Designing a minibinder for a Legionella vir region protein

How can a small helical protein grip a surface that mixes greasy side chains with charged ones? Covering nonpolar groups is favorable, but charged groups shed their water at a cost unless they find partners. This site, on a Legionella vir region protein from the Chlorobium/Pelodictyon group, sets phenylalanine and methionine beside lysine and arginine.

Target sequence: MSLFNKLFGEKSYPSPDIKIGAQYGGGIIFFIDQTGVHGLIAAKSDMEGSSPGIAAMKGLSEGLFNWPDAVEACRKSEAGGFRDWILPDKEQLNQLFMHKRVVGGFVQDSATYWSSSESPDGGGWIKAGIWIKDFSRFGNQSAEPKDAYNRVRAIRAF

Starting binder, 63 residues: NNMSPETRQAFIDIFEDMVVAIEEFDEKVDAGEASDDEIASFIEEAIEGGQQLIQSLQKYMQQ

All structures and outcomes here are computed predictions about the interface, not measurements. Each mutant is made from, and compared with, the best design so far, called the incumbent. Mutated residues belong to the binder, and the partners they touch belong to the target.

1. Glu6, in the binder's first helix, rests against target Ile20. Assess whether Glu6→Arg damages binding. Prediction: It does; binding suffers. The mutant has no reliable placement on the target. A positive charge may be unwelcome so near target Lys19.

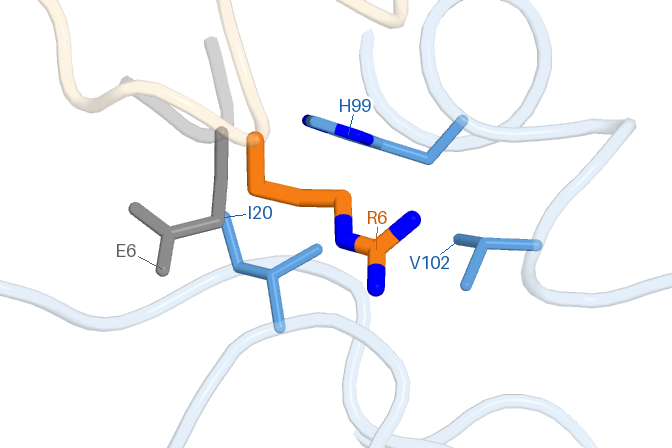
Glu6→Arg near target Ile20, His99 and Val102, with the old side chain gray, the new one orange and target residues blue. Throughout, dashed lines are the polar contacts of just the one model drawn; the text counts only contacts that most of the models share.

2. Ala21 in the first helix lies against Arg137 and Phe138, and Ala46 in the second also meets Phe138. Do Ala21→Asp and Ala46→Ser render the binder less effective? Prediction: Yes, less effective. The binding geometry becomes uncertain. Polar groups may fit poorly around the aromatic ring, though neither mutation is tested alone.

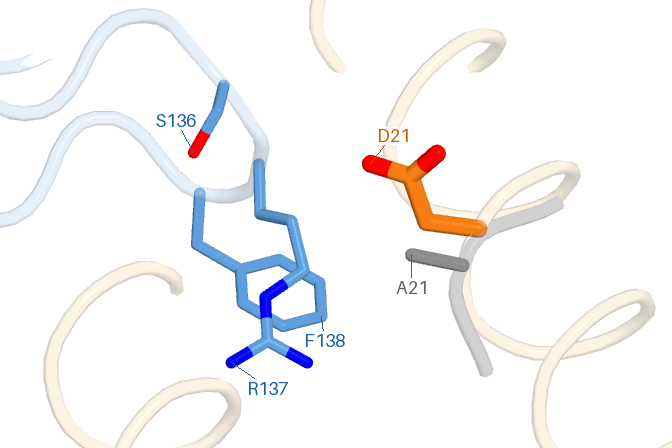
Ala21→Asp with target Ser136, Arg137 and Phe138.

3. Asp13 in the first helix holds Arg101 through packing, a salt bridge and a backbone hydrogen bond, while Glu48 in the second grazes Asn140. Do Asp13→Pro and Glu48→Tyr reduce affinity? Prediction: Yes, affinity seems to fall sharply. No dependable complex emerges. Proline removes the charge and tends to break helices, making it the likelier culprit.

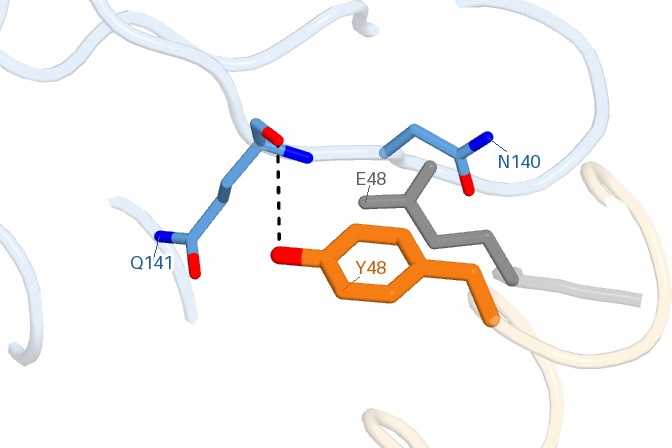
Glu48→Tyr with target Asn140 and Gln141.

4. In the second helix, Phe42 packs against Arg137 and Phe138, and Gln52 hydrogen-bonds to Lys133. Glu45 pairs with Arg137, touches Phe138 and Asn140, and makes a backbone hydrogen bond with Asn140. Is it correct that the Phe42→Trp, Glu45→Met, Gln52→Asn mutant outperforms the incumbent? Prediction: Incorrect; it underperforms badly. Its placement is unresolved, so contacts cannot show whether added bulk or lost polar pairing is responsible.

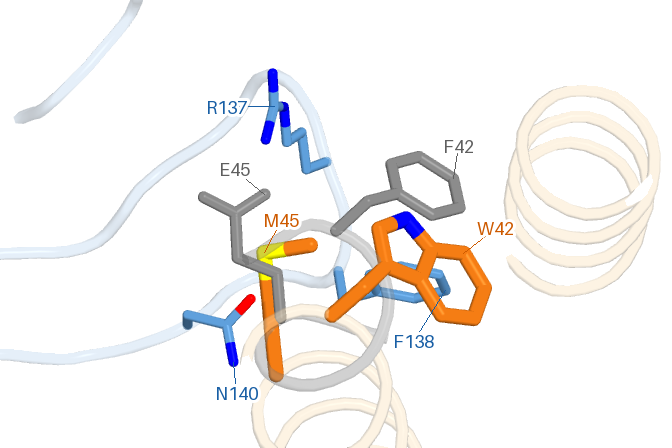
Glu45→Met and Phe42→Trp with target Arg137, Phe138 and Asn140.

5. Asp13 offers its negative charge to Arg101. Would ordering Asp13→Lys give me a better binder? Prediction: No, a much worse one. The mutant finds no convincing fit, probably because attraction to Arg101 turns into repulsion.

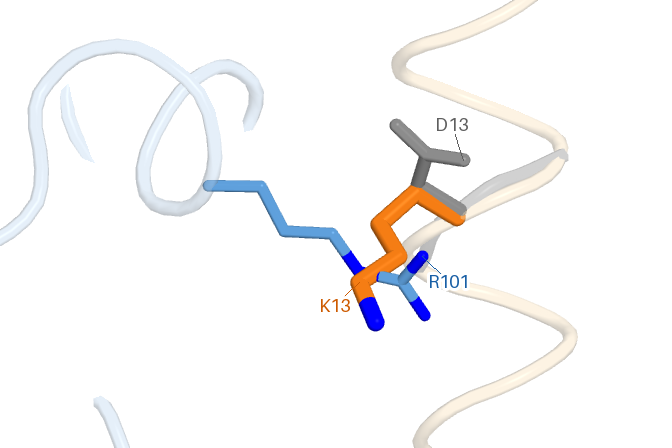
Asp13→Lys, laid onto the earlier design's pose, with target Arg101.

6. Gln52 makes a hydrogen bond to Lys133. Assess whether Gln52→Leu damages binding. Prediction: It doesn't; binding improves. Leucine gives up that bond and settles against Asn140 and Gln141. Close packing, even against polar residues, apparently outweighs a hydrogen bond that water can also supply. This mutant becomes the incumbent.

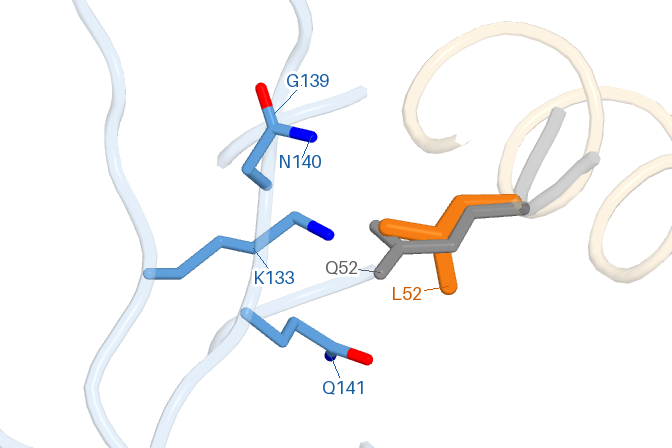
Gln52→Leu with target Lys133, Gly139, Asn140 and Gln141.

7. Along the first helix, Ala10 touches His99, Glu16 forms a salt bridge with Arg101, and Ala21 meets Arg137 and Phe138. Do Ala10→Thr, Glu16→Asp and Ala21→Asn render the binder less effective? Prediction: Yes, less effective. Thr10 adds contact with Met98, but the shorter Asp16 hardly reaches Arg101 and Asn21 keeps only Phe138. Binder Glu6 also leaves Ile20. Together these losses plausibly outweigh the gain.

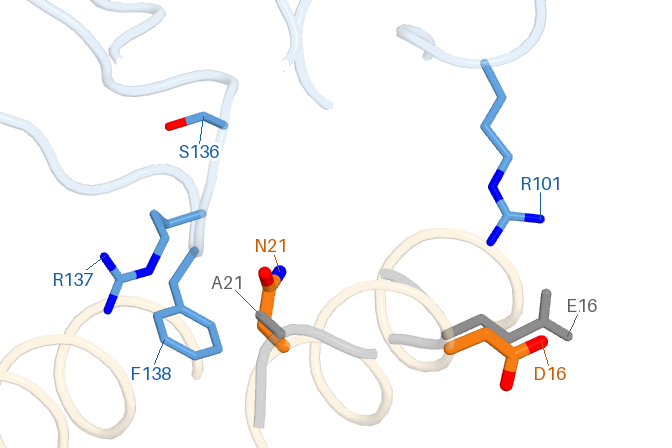
Ala21→Asn and Glu16→Asp with target Arg101, Arg137 and Phe138.

8. Phe25 in the first helix brushes Arg137, while Phe42 covers Arg137 and Phe138. Do Phe25→Gln and Phe42→Ser reduce affinity? Prediction: Yes, affinity seems to drop steeply. Gln25 makes no lasting contact, and Ser42 only hydrogen-bonds to Arg137. That bond is probably poor compensation for two aromatic rings, which may also brace the binder's helices.

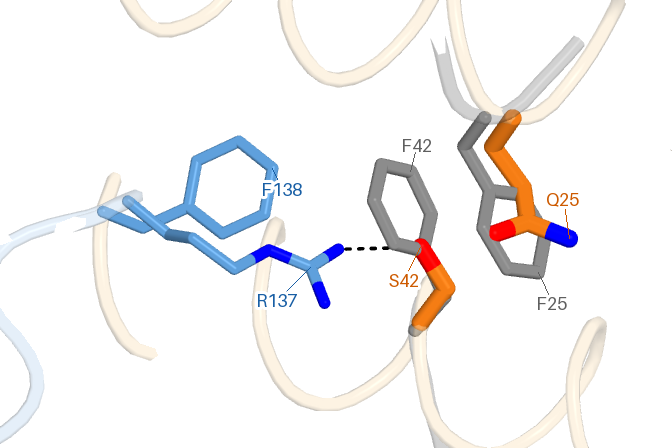
Phe42→Ser and Phe25→Gln with target Arg137 and Phe138.

9. Met18 in the first helix and Glu45 both touch Phe138. Glu45 also pairs with Arg137, and both it and Glu48 hydrogen-bond with Asn140. Is it correct that the Met18→Leu, Glu45→Arg, Glu48→Arg mutant outperforms the incumbent? Prediction: Incorrect; it falls far short. No trustworthy arrangement is found. Two new positive charges near target Arg137 are a likely cause, although Leu18 may contribute.

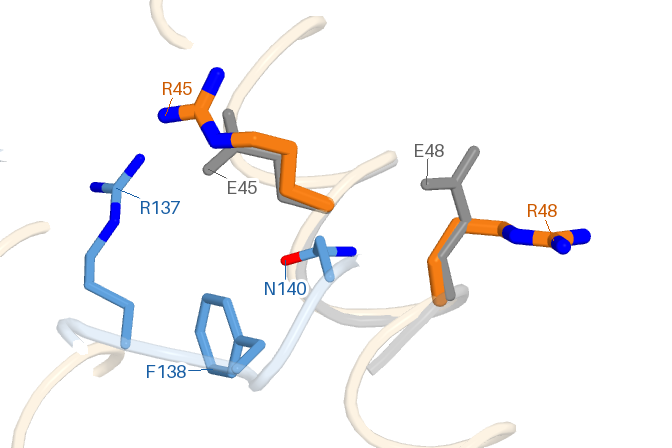
Glu45→Arg and Glu48→Arg, laid onto the earlier design's pose, with target Arg137, Phe138 and Asn140.

10. Glu6 touches Ile20, Ile14 in the first helix contacts Phe97, Met98 and Lys100, and Phe42 spans Arg137 and Phe138. Would ordering Glu6→Ile, Ile14→Val and Phe42→Leu give me a better binder? Prediction: No, a worse one. Ile6 merely skims His99, Val14 loses Lys100, and Leu42 loses Arg137. Thinner packing may explain the result, but no single mutation can be blamed.

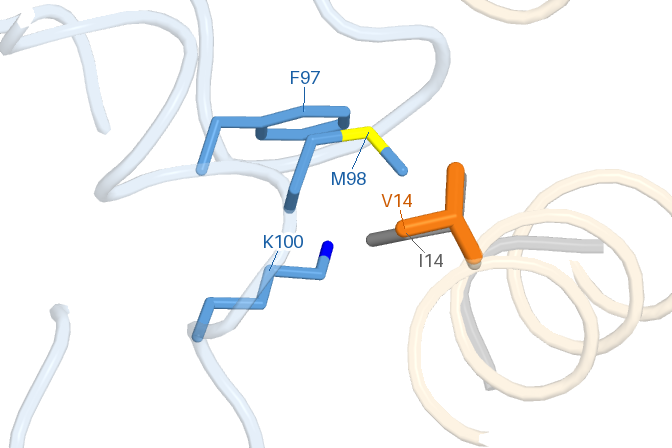
Ile14→Val with target Phe97, Met98 and Lys100.

11. Asn1, at the binder's tip, has no stable partner. Glu45 engages Arg137, Phe138 and Asn140, and Ser56 in the second helix hydrogen-bonds to Asn94. Assess whether Asn1→Ser, Glu45→Gln and Ser56→Thr damage binding. Prediction: They don't; binding improves. Ser1 stays free. Gln45 trades the Arg137 salt bridge for a hydrogen bond and leaves Phe138, but packs on Asn140 and keeps the backbone bond. Thr56 retains Asn94 and adds Met98. Extra packing with polar bonds preserved may explain the gain. All three mutations carry forward.

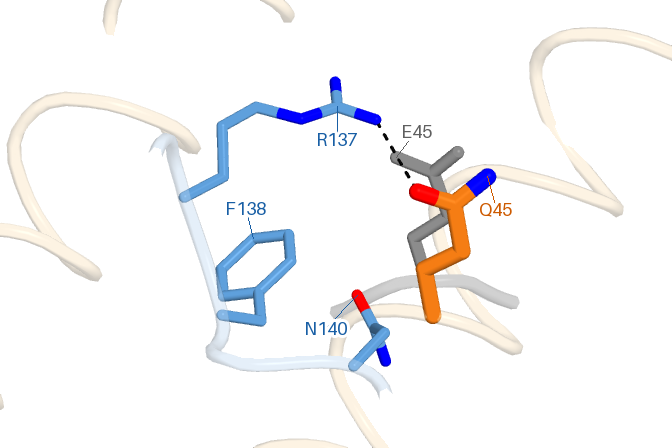
Glu45→Gln with target Arg137, Phe138 and Asn140.

12. Asp17 in the first helix forms salt bridges with Lys100 and Arg101, while Gln45 links Arg137 and Asn140. Do Asp17→Asn and Gln45→Asn render the binder less effective? Prediction: Yes, far less effective. Asn17 only grazes Lys100, and the shorter Asn45 keeps Asn140 but misses Arg137. Binder Asp13 and Glu16 also lose bonds to Arg101, suggesting that the charge at 17 anchors its neighbors.

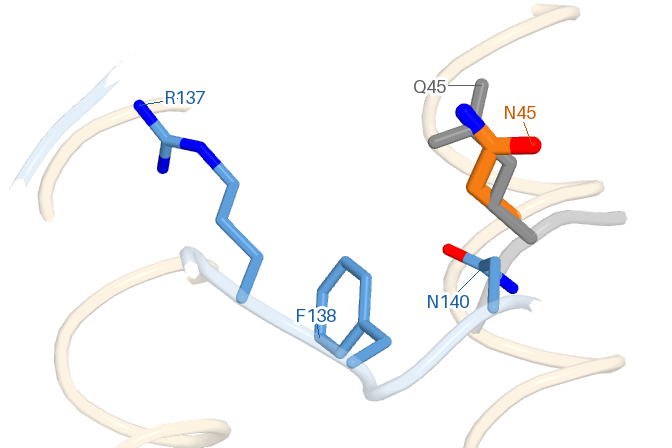
Gln45→Asn with target Arg137, Phe138 and Asn140.

13. Leu53 in the second helix lies on Met98, while Asp26 in the first and Gln58 in the second have no regular partners. Do Asp26→Gly, Leu53→Tyr and Gln58→Ile reduce affinity? Prediction: No, affinity seems to increase. Tyr53 stays on Met98, and Gly26 and Ile58 remain off the target. Binder Leu52 gains Asn94, while binder Tyr60 loses a hydrogen bond to Gln95. An aromatic ring may suit the methionine, but these contacts leave the cause open. All three mutations join the incumbent.

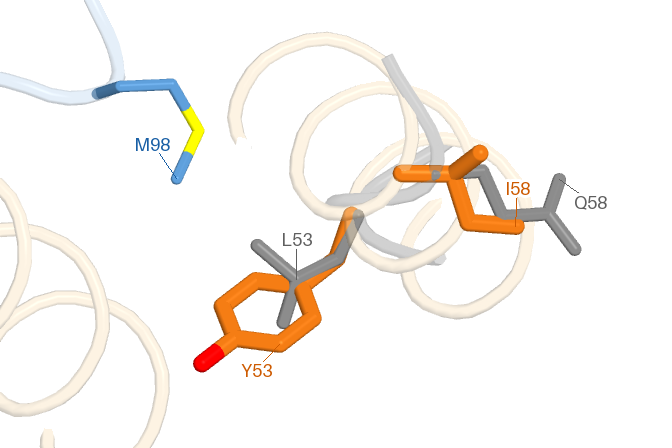
Leu53→Tyr and Gln58→Ile with target Met98.

14. Ile14 contacts Phe97, Met98 and Lys100, while Gln55 in the second helix has no steady partner. Is it correct that the Ile14→Val, Gln55→Glu mutant outperforms the incumbent? Prediction: Correct; it does. Val14 keeps Phe97 and Met98, and Glu55 stays unengaged. Binder Glu6 gains a salt bridge to Lys19 and binder Thr7 a hydrogen bond to His99, while binder Asp13 and Glu16 lose bonds to Arg101. The helix may sit differently, but valine also appeared in the weaker mutant 10 and cannot take sole credit. Both mutations are kept.

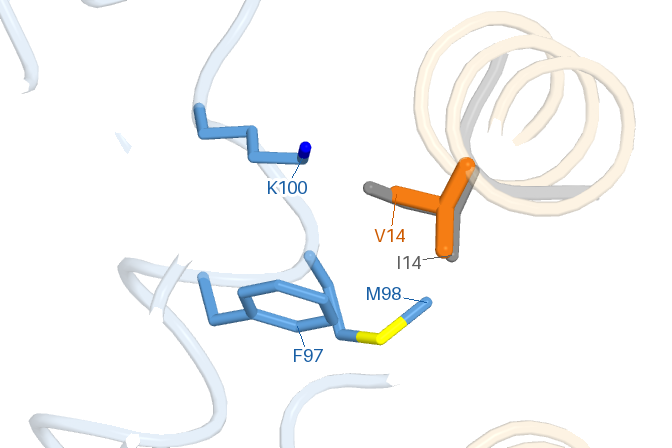
Ile14→Val with target Phe97, Met98 and Lys100.

15. Leu52 now nestles against Asn94 and Gln141. Would ordering Leu52→Phe give me a better binder? Prediction: No, a worse one. The ring reaches Asn94, Phe97, Met98 and Lys133, and binder Glu16 regains Arg101. However, binder Tyr53 loses Met98, and the bonds to target Lys19 and His99 from binder Glu6 and Thr7 disappear. The bulkier side chain seems to displace useful contacts.

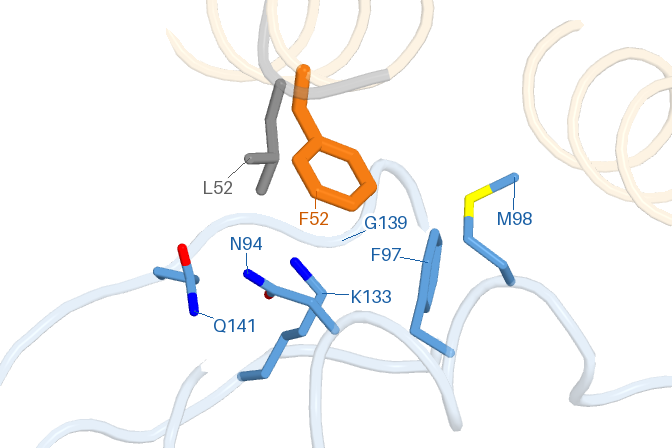
Leu52→Phe with target Asn94, Phe97, Met98, Lys133 and Gln141.

16. Ser1 is free, Gln45 bonds with Arg137 and Asn140, and Ala46 touches Phe138. Assess whether Ser1→Met, Gln45→Ile and Ala46→Gly damage binding. Prediction: They do; binding suffers. Met1 remains free. Ile45 packs on Phe138 and Asn140 and keeps the backbone bond, but cannot hydrogen-bond to Arg137. Gly46 scarcely reaches Phe138 and may loosen the helix. Binder Glu24 picks up Arg137, apparently too little to compensate, as binder Phe42 leaves Arg137 and binder Tyr60 leaves His99.

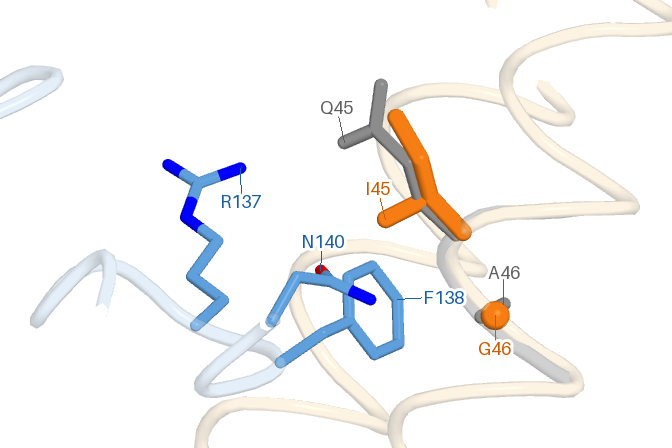
Gln45→Ile and Ala46→Gly with target Arg137, Phe138 and Asn140.

17. Leu52 supplies nonpolar contact with Asn94 and Gln141. Does Leu52→Asp render the binder less effective? Prediction: Yes, less effective. Aspartate hydrogen-bonds to Gln141 but gives up the packing. As with the original glutamine, a polar bond here appears to be worth less than leucine's fit.

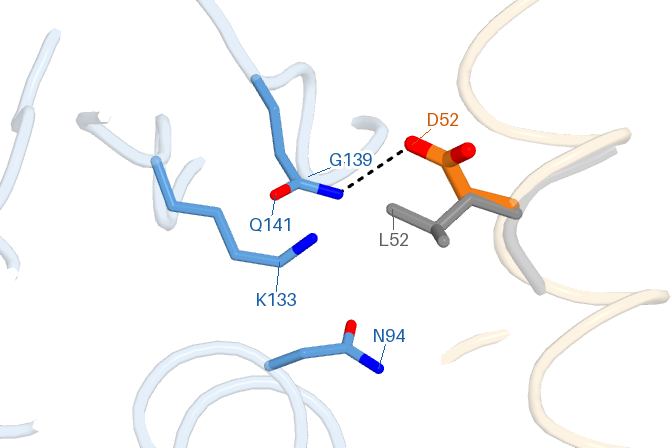
Leu52→Asp with target Asn94, Lys133, Gly139 and Gln141.

18. Glu6 pairs with Lys19 and rests on Ile20, while Ala46 sits against Phe138. Do Glu6→Met and Ala46→Trp reduce affinity? Prediction: Yes, affinity seems to decrease. Met6 keeps Ile20 but forfeits the salt bridge, and Trp46 finds no partner beyond Phe138. The lost charge pair is a plausible cause, though the large ring may also fit awkwardly.

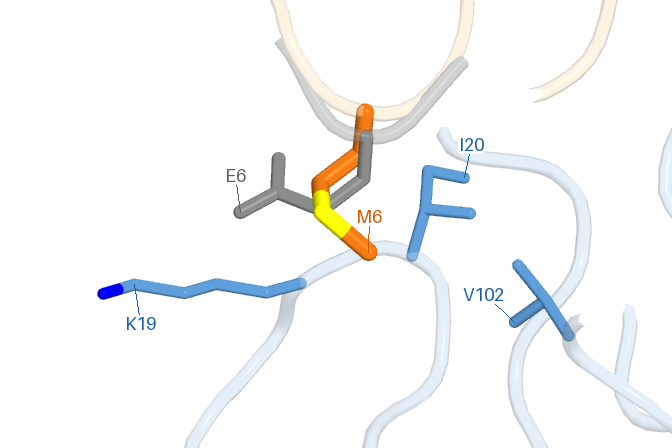
Glu6→Met with target Lys19, Ile20 and Val102.

19. Glu48 lightly touches Asn140, and Leu52 packs against Asn94 and Gln141. Is it correct that the Glu48→Asp, Leu52→Ala mutant outperforms the incumbent? Prediction: Incorrect; it underperforms by a wide margin. Asp48 remains marginal, and Ala52 just brushes Lys133. Binder Tyr60 and Gln63 gain Gln95 and Phe31 respectively, but binder Glu6, Gln45 and Thr56 lose their bonds to Lys19, Arg137 and Asn94. Removing leucine's bulk probably lets the binder shift.

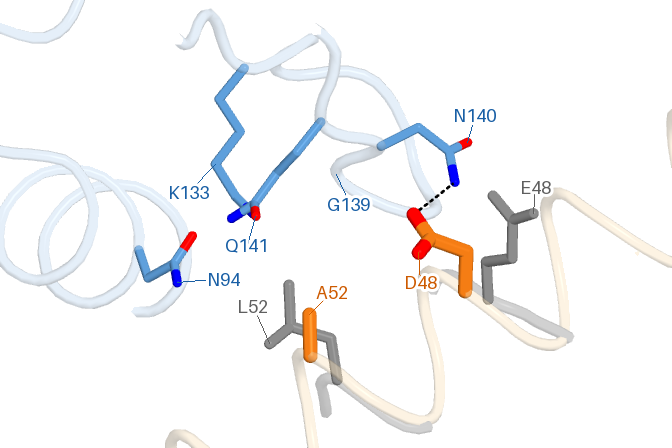
Leu52→Ala and Glu48→Asp with target Asn94, Lys133, Asn140 and Gln141.

The best design is mutant 14, which accumulates the mutations from mutants 6, 11, 13 and 14. It is predicted to bind far better than the starting design, with a confidently modelled interface.

Final binder: SNMSPETRQAFIDVFEDMVVAIEEFGEKVDAGEASDDEIASFIEQAIEGGQLYIETLIKYMQQ

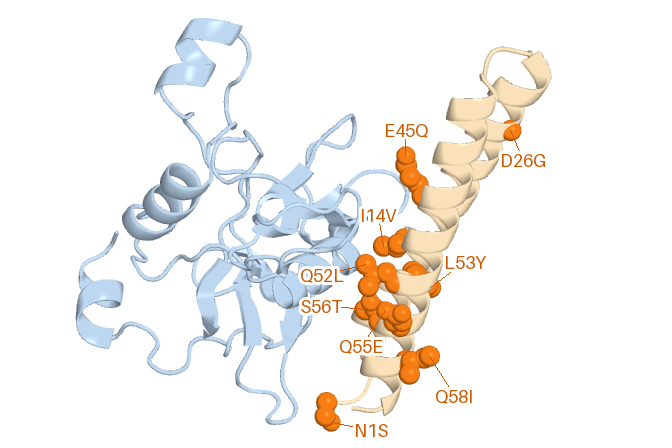
The whole final complex, with the target pale blue, the binder pale orange and side chains that differ from the start as orange spheres.

What does this target want? The predictions favor nonpolar cover for two patches. Binder Phe11, Val14, Tyr53 and Thr56 gather on target Met98, with Val14 also on Phe97. Binder Met18, Ile22, Phe42 and Ala46 surround target Phe138, with Ala21 beside Arg137. At binder position 52, medium-sized leucine is predicted to beat both the polar residues tried and the larger phenylalanine.

Around these patches, the predictions favor acids at binder positions 6, 13 and 17, facing target Lys19, Lys100 and Arg101. Position 45 suits glutamine, long and polar enough to join target Arg137 and Asn140. Binder Thr7, Thr56 and Lys59 add polar links to target His99, Asn94 and Glu91.

The predictions argue against positive charges facing the target's basic residues, proline within the first helix, and smaller side chains at binder positions 42, 45 and 52. Much of that advice rests on combined mutations, and the firmest evidence comes from single changes at positions 6, 13 and 52.